# Minibinder contacts on a Clostridium helix-turn-helix protein

The target was a helix-turn-helix type 11 domain-containing protein from Clostridium, possibly a single domain of it. Its site comprised a helical face and neighboring strands and loops.

Target sequence: MVYINSRCKKILEMLLNAEYYTSLKQITEELGVSKRSIYYDICKLNEWLTYYNVSELEIIRGKGIIISKKDKQKINMIVY

Starting minibinder, 71 residues: QEELFLLSEKEKKIIEKVMDELEKIYEEYKKKSKGDDSEFMKKVEEIIGKKADEKFSQRIFKNYVKLLLAD

The target's helical face ran from Lys35 to Tyr51, with its strand-and-loop segment at Ile59 to Ile65. All structures and binding effects here were computed, and none was measured. Each trial modified the incumbent, the best design up to that point, and was compared with it.

## Helix 3 and the two ends of the binder

Trial 1 made L7M+I60Y+L67Y. Binder Leu7 had no steady contact, Ile60 packed against and hydrogen-bonded to target Tyr39, and Leu67 touched target Leu24 and Tyr39. Introduced into the incumbent, the substitutions produced no net change in predicted binding. Binder Tyr60 added target Cys43 and Tyr67 spread across more of the site, but binder Lys66 left target Ile59. A broader footprint was evidently not enough.

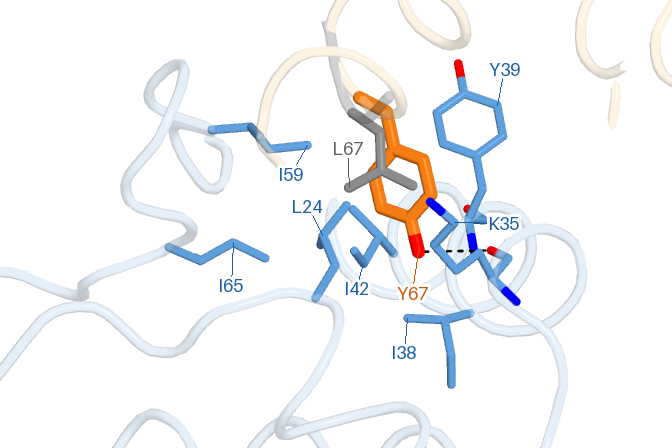
L67Y near target Leu24, Lys35 and Tyr39, with the old side chain gray, the new one orange and target residues blue. In every panel, a dashed line is a polar contact in that particular model; some don't hold up in repeat predictions, and the text doesn't count them.

Trial 2 made F5L+A70L. Binder Phe5 lay against target Lys44 and Glu47, while Ala70 shared a backbone hydrogen bond with target Lys63. Under this pair, predicted affinity moved downward. Binder Leu5 found no steady partner, and Leu70 traded the hydrogen bond for packing on target Ile59 and Gly64. Either loss could have mattered.

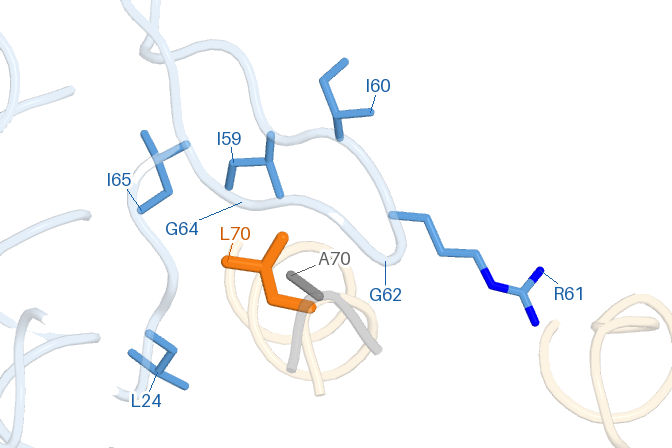
A70L beside target Ile59, Gly62 and Gly64.

Trial 3 made L4Y+L69H. Binder Leu4 touched target Val2 and Trp48; Leu69 rested on target Arg61 and bonded to Gly62 through the backbone. With both in place, modelled binding was far weaker than for the incumbent. No reliable pose emerged, though the more polar rings may have fitted these leucine sites poorly.

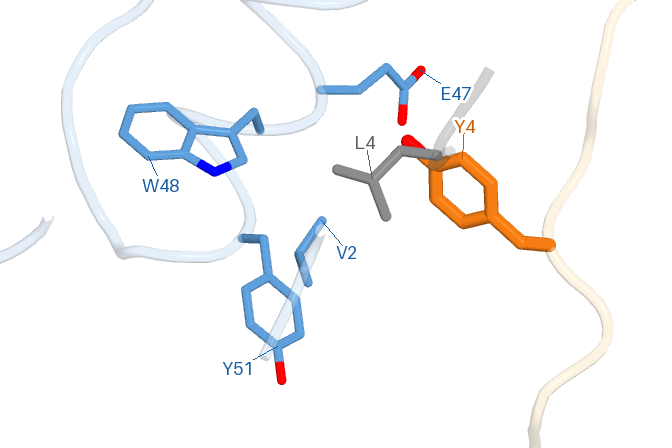
L4Y overlaid on the earlier pose, near target Val2 and Trp48.

Trial 4 made Q1H+E23D. Binder Gln1 packed against target Tyr3, and Glu23 formed a salt bridge with target Arg36. Carrying the pair, the binder was predicted to interact more strongly, and it became the incumbent. Binder His1 only grazed target Glu47, while the shorter Asp23 kept the bridge. These contacts did not explain the gain.

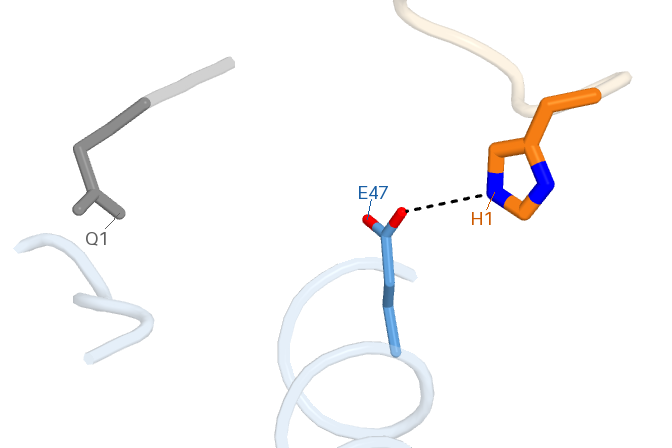
Q1H near target Glu47, with the old binder overlaid on the new pose.

Trial 5 made Y29D+L67Y. Binder Tyr29 hydrogen-bonded to target Arg61, and Leu67 touched target Leu24, Tyr39 and Ile59. The substitutions produced no net change in computed binding. Binder Tyr67 bonded to the backbone of target Lys35 and Tyr39, but Asp29 had no steady partner and binder residues 60, 63 and 66 lost contacts. Gains and losses may have cancelled.

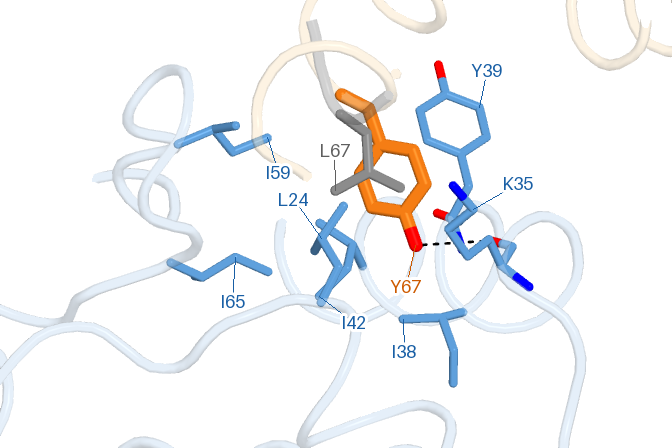
L67Y among target Leu24, Lys35 and Tyr39.

## The face around target Tyr39 and Tyr40, and its flanks

Trial 6 made I15L+N63L+D71Q. Binder Ile15 had no steady contact, Asn63 lay against target Tyr39, and Asp71 formed a salt bridge with target Lys35. Under these substitutions, predicted affinity moved sharply upward, and all three were carried forward. Binder Leu15 reached target Tyr40, Leu63 covered target Tyr39, Ile42 and Cys43, and Gln71 packed against and hydrogen-bonded to target Lys35. Binder Glu3 also gained a bridge to target Lys44. Burying more nonpolar surface plausibly helped, although no substitution was isolated.

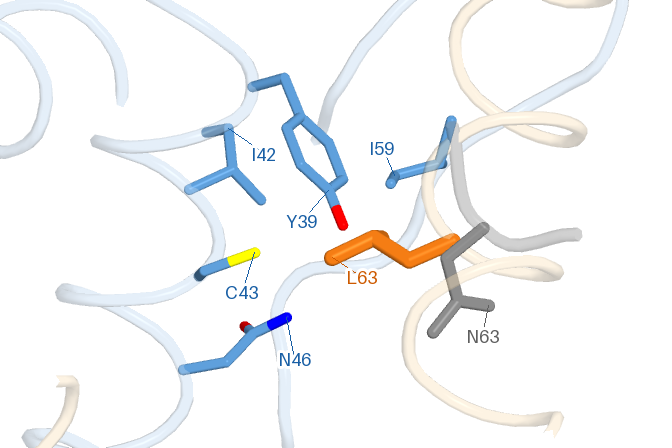
N63L against target Tyr39, Ile42 and Cys43.

Trial 7 made L15V+Y64F+A70Y. Binder Leu15 touched target Tyr40, Tyr64 touched target Tyr39, and Ala70 bonded to target Lys63. With these in place, predicted binding was much weaker. The pose was uncertain, leaving shorter reach at 15, a missing hydroxyl at 64 and bulk at 70 as possible causes.

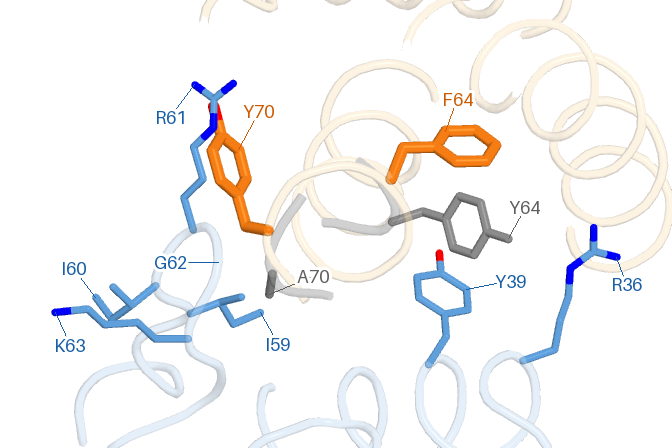
A70Y and Y64F overlaid on the earlier pose, near target Arg36, Tyr39 and Lys63.

Trial 8 made L4A+L15A. Binder Leu4 now packed against target Val2, Glu47 and Tyr51, and Leu15 against target Tyr40. Carrying two alanines, the binder formed a weaker modelled interaction. Its Ala4 shifted to target Lys44 and its Ala15 scarcely reached target Tyr40. Methyl groups probably covered too little surface.

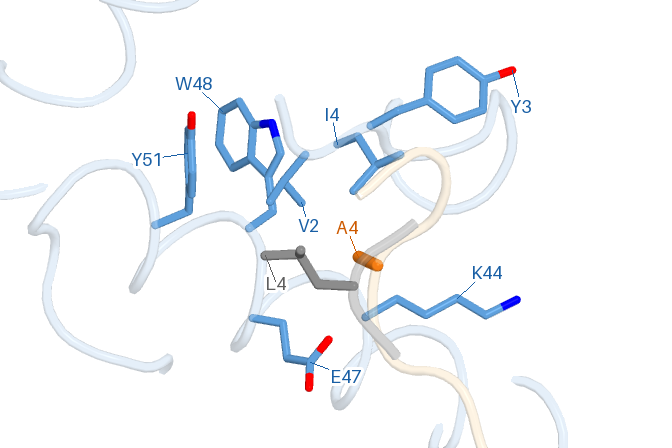
L4A near target Val2, Lys44, Glu47 and Tyr51.

Trial 9 made E3Q+A70Y. Binder Glu3 paired with target Lys44, and Ala70 with the backbone of target Lys63. The substitutions produced a large loss in predicted binding. No placement was dependable, but glutamine removed a charge and tyrosine may have crowded the target's backbone.

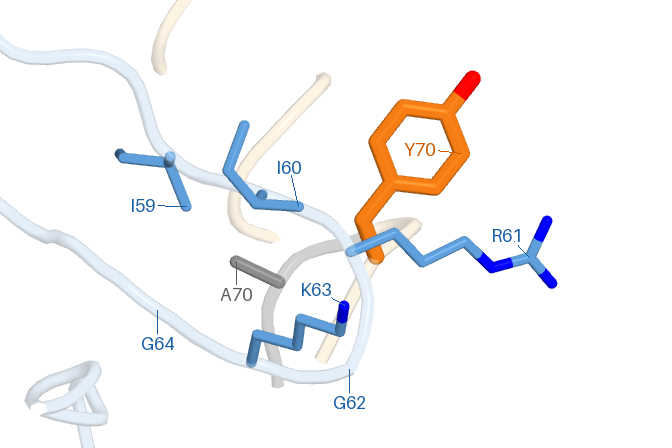
A70Y beside target Arg61, Gly62 and Lys63.

Trial 10 made F5A+M19L+L67Y. Binder Phe5 covered target Cys43, Lys44 and Glu47; Met19 spanned target Arg36, Tyr39 and Tyr40; Leu67 touched target Leu24, Tyr39 and Ile59. Under this set, computed affinity fell steeply. The complex could not be modelled with confidence. L67Y had appeared in two neutral trials, which cast more suspicion on the other substitutions.

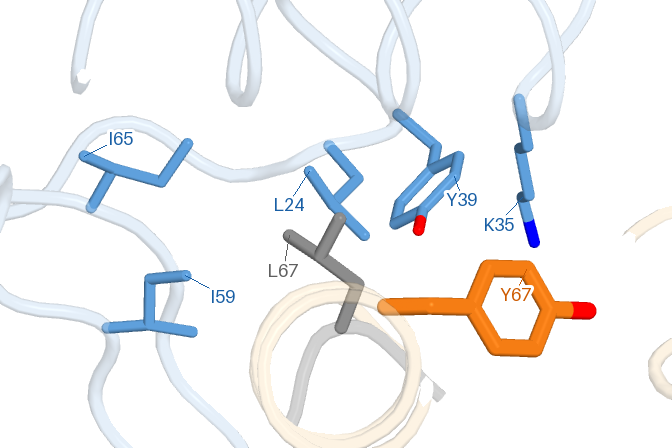
L67Y overlaid on the earlier pose, near target Leu24, Tyr39 and Ile59.

Trial 11 made L15M+M19Y, replacing two binder residues that touched target Tyr40, with Met19 also meeting target Arg36 and Tyr39. With both in place, predicted binding was far weaker. Binder Tyr19 hydrogen-bonded to target Tyr39, but neither new residue held target Tyr40, and the bridge to target Lys44 disappeared. Uncovering the Tyr40 ring may have outweighed the new bond.

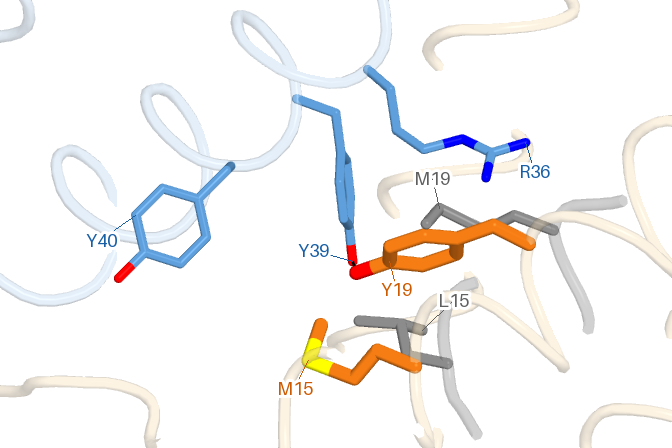
M19Y and L15M beside target Arg36, Tyr39 and Tyr40.

Trial 12 made H1M+L63V. In the incumbent, binder His1 touched target Tyr3, and Leu63 covered target Tyr39, Ile42 and Cys43. Carrying this pair, the binder formed a much weaker predicted interaction. Both replacements kept their partners, so contacts explained little. Valine is shorter and less suited to helices than leucine, which might have contributed.

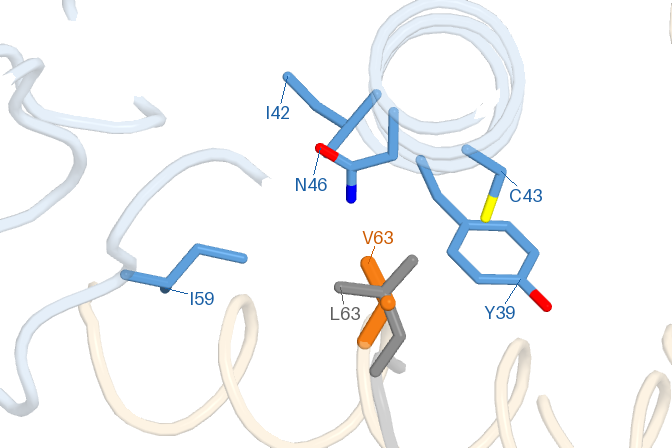
L63V against target Tyr39, Ile42 and Cys43.

## The target's loop at Arg61 to Lys63

Trial 13 made H1F+A70W. Binder His1 lay against target Tyr3, and Ala70 bonded to target Lys63. The substitutions produced a large loss in computed binding. No trustworthy pose resulted; tryptophan may have been too big for a position so near the target's backbone.

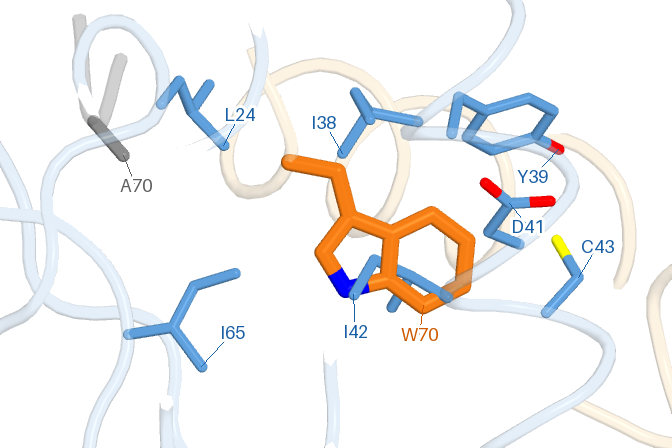
A70W overlaid on the earlier pose, near target Leu24, Tyr39 and Ile42.

Trial 14 made E16Y+L69Q. Binder Glu16 hydrogen-bonded to target Tyr40, while Leu69 engaged target Arg61 and Gly62. Under this pair, predicted affinity dropped sharply. The pose was unresolved, but the variant lacked both a carboxylate for the tyrosine's hydroxyl and a nonpolar partner for the arginine's stem.

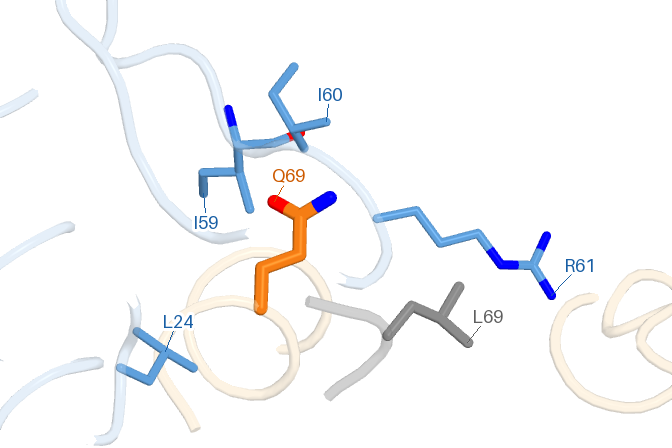
L69Q overlaid on the earlier pose, near target Ile59, Ile60 and Arg61.

## The binder's N-terminal loop and helix 3

Trial 15 made E3T+M19L+L67V. Binder Glu3 paired with target Lys44, Met19 spanned target Arg36, Tyr39 and Tyr40, and Leu67 touched target Leu24, Tyr39 and Ile59. With these in place, modelled binding was about the same, and the incumbent stayed. Binder Thr3 and Val67 made only glancing contacts, Leu19 missed target Tyr40, and Leu4 lost its packing. New contacts from binder Tyr64 to target Arg36 and binder Leu68 to target Lys35 perhaps compensated.

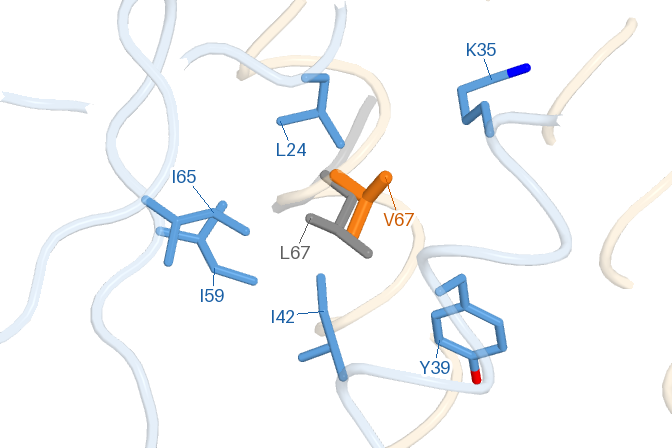
L67V near target Leu24, Lys35, Tyr39 and Ile59.

Trial 16 made L4Y+F5M+R59L. Binder Leu4 and Phe5 packed around target Glu47, and Arg59 formed salt bridges with target Glu47 and Glu56. Carrying all three, the binder formed a far weaker predicted interaction. Its placement was uncertain, though leucine could not have supplied the charge that suited those glutamates.

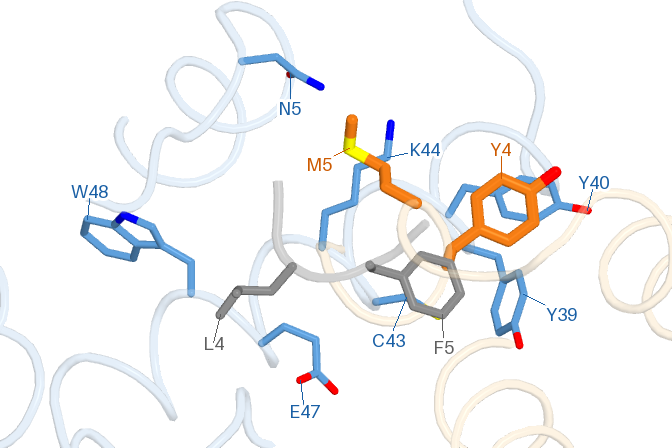
L4Y and F5M overlaid on the earlier pose, near target Lys44, Glu47 and Trp48.

Trial 17 made E3P+R59I+A70N. Binder Glu3 paired with target Lys44, Arg59 with target Glu47 and Glu56, and Ala70 with target Lys63. The set produced a large loss in predicted binding, with no credible pose. Removing two charged partners and enlarging residue 70 were both plausible causes.

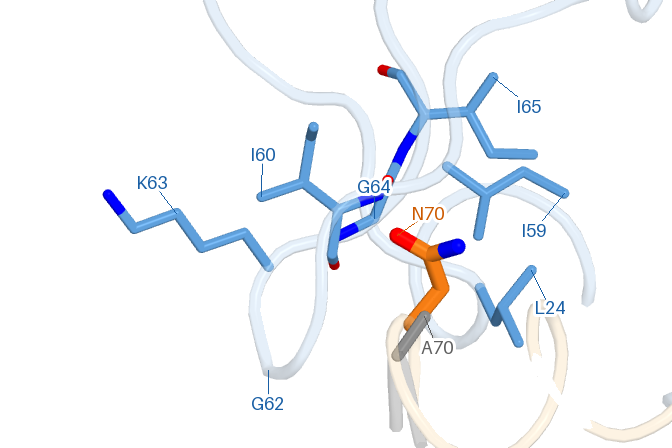
A70N overlaid on the earlier pose, near target Gly62, Lys63 and Gly64.

Trial 18 made F5A+E9K+L67V. Binder Phe5 covered target Cys43, Lys44 and Glu47, Glu9 had no steady partner, and Leu67 touched target Leu24, Tyr39 and Ile59. Under these substitutions, computed affinity moved far downward, and no reliable pose was found. F5A was shared with trial 10, whereas L67V had appeared in a neutral trial. This pointed toward the missing ring, without excluding the charge reversal.

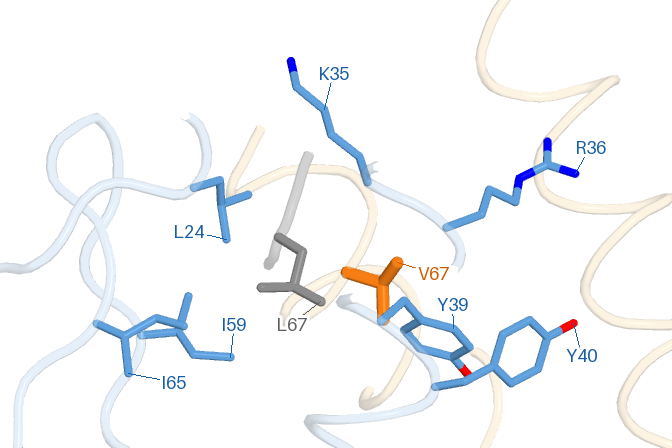
L67V overlaid on the earlier pose, near target Leu24, Tyr39 and Ile59.

Trial 19 made F5V+Q71N. Binder Phe5 lay across target Cys43, Lys44 and Glu47, and Gln71 held target Lys35. With the pair in place, predicted binding was weaker. Binder Val5 had no steady contact, and Asn71 moved to target Gly62. Both were probably too short for the original partners.

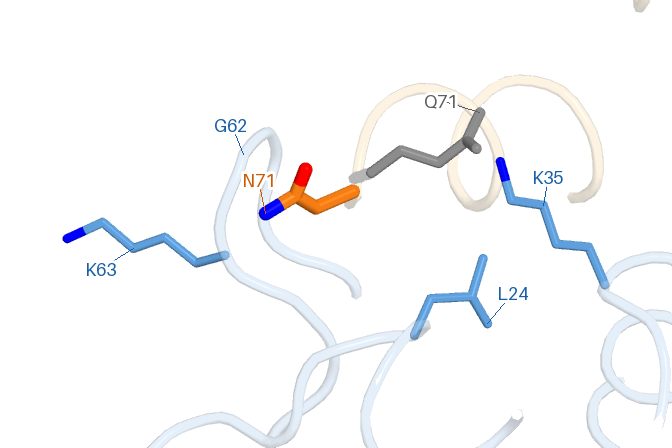
Q71N near target Lys35 and Gly62.

## What the predictions favor at this site

The best design came from trial 6 and carried Q1H+I15L+E23D+N63L+D71Q. It had a confidently modelled interface and far stronger predicted binding than the start.

Final sequence: HEELFLLSEKEKKILEKVMDELDKIYEEYKKKSKGDDSEFMKKVEEIIGKKADEKFSQRIFKLYVKLLLAQ

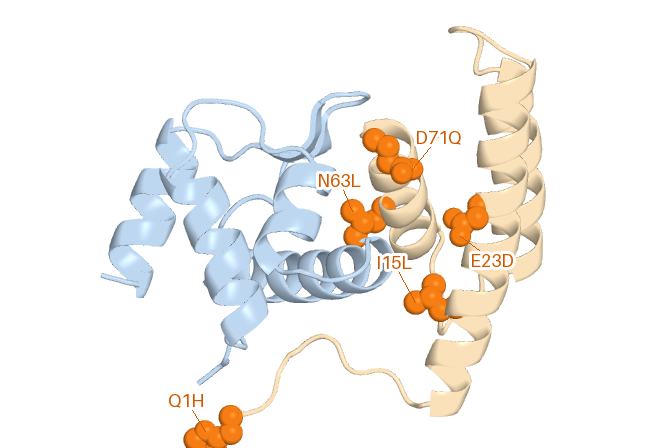
The final complex, with the target pale blue, the binder pale orange and side chains changed from the start as orange spheres.

The predictions favored nonpolar cover for the target's helical face: binder Leu63 over target Tyr39, Ile42 and Cys43, binder Leu15 on target Tyr40, and binder Phe5 beside target Lys44 and Glu47. Around this core, the best design placed acids at 20 and 23 against target Arg36, arginine at 59 against target Glu47 and Glu56, and glutamine at 71 against target Lys35. Binder Leu69 and the small Ala70 paired with the backbone of the target's loop.

Every variant that enlarged binder Ala70, or replaced Leu4, Phe5, Leu15, Arg59, Leu63 or Leu69, had weaker predicted binding, so these changes looked best avoided. Binder position 67 seemed more tolerant, although extra contacts there brought no predicted gain. Because substitutions always came in groups, each preference remained an inference.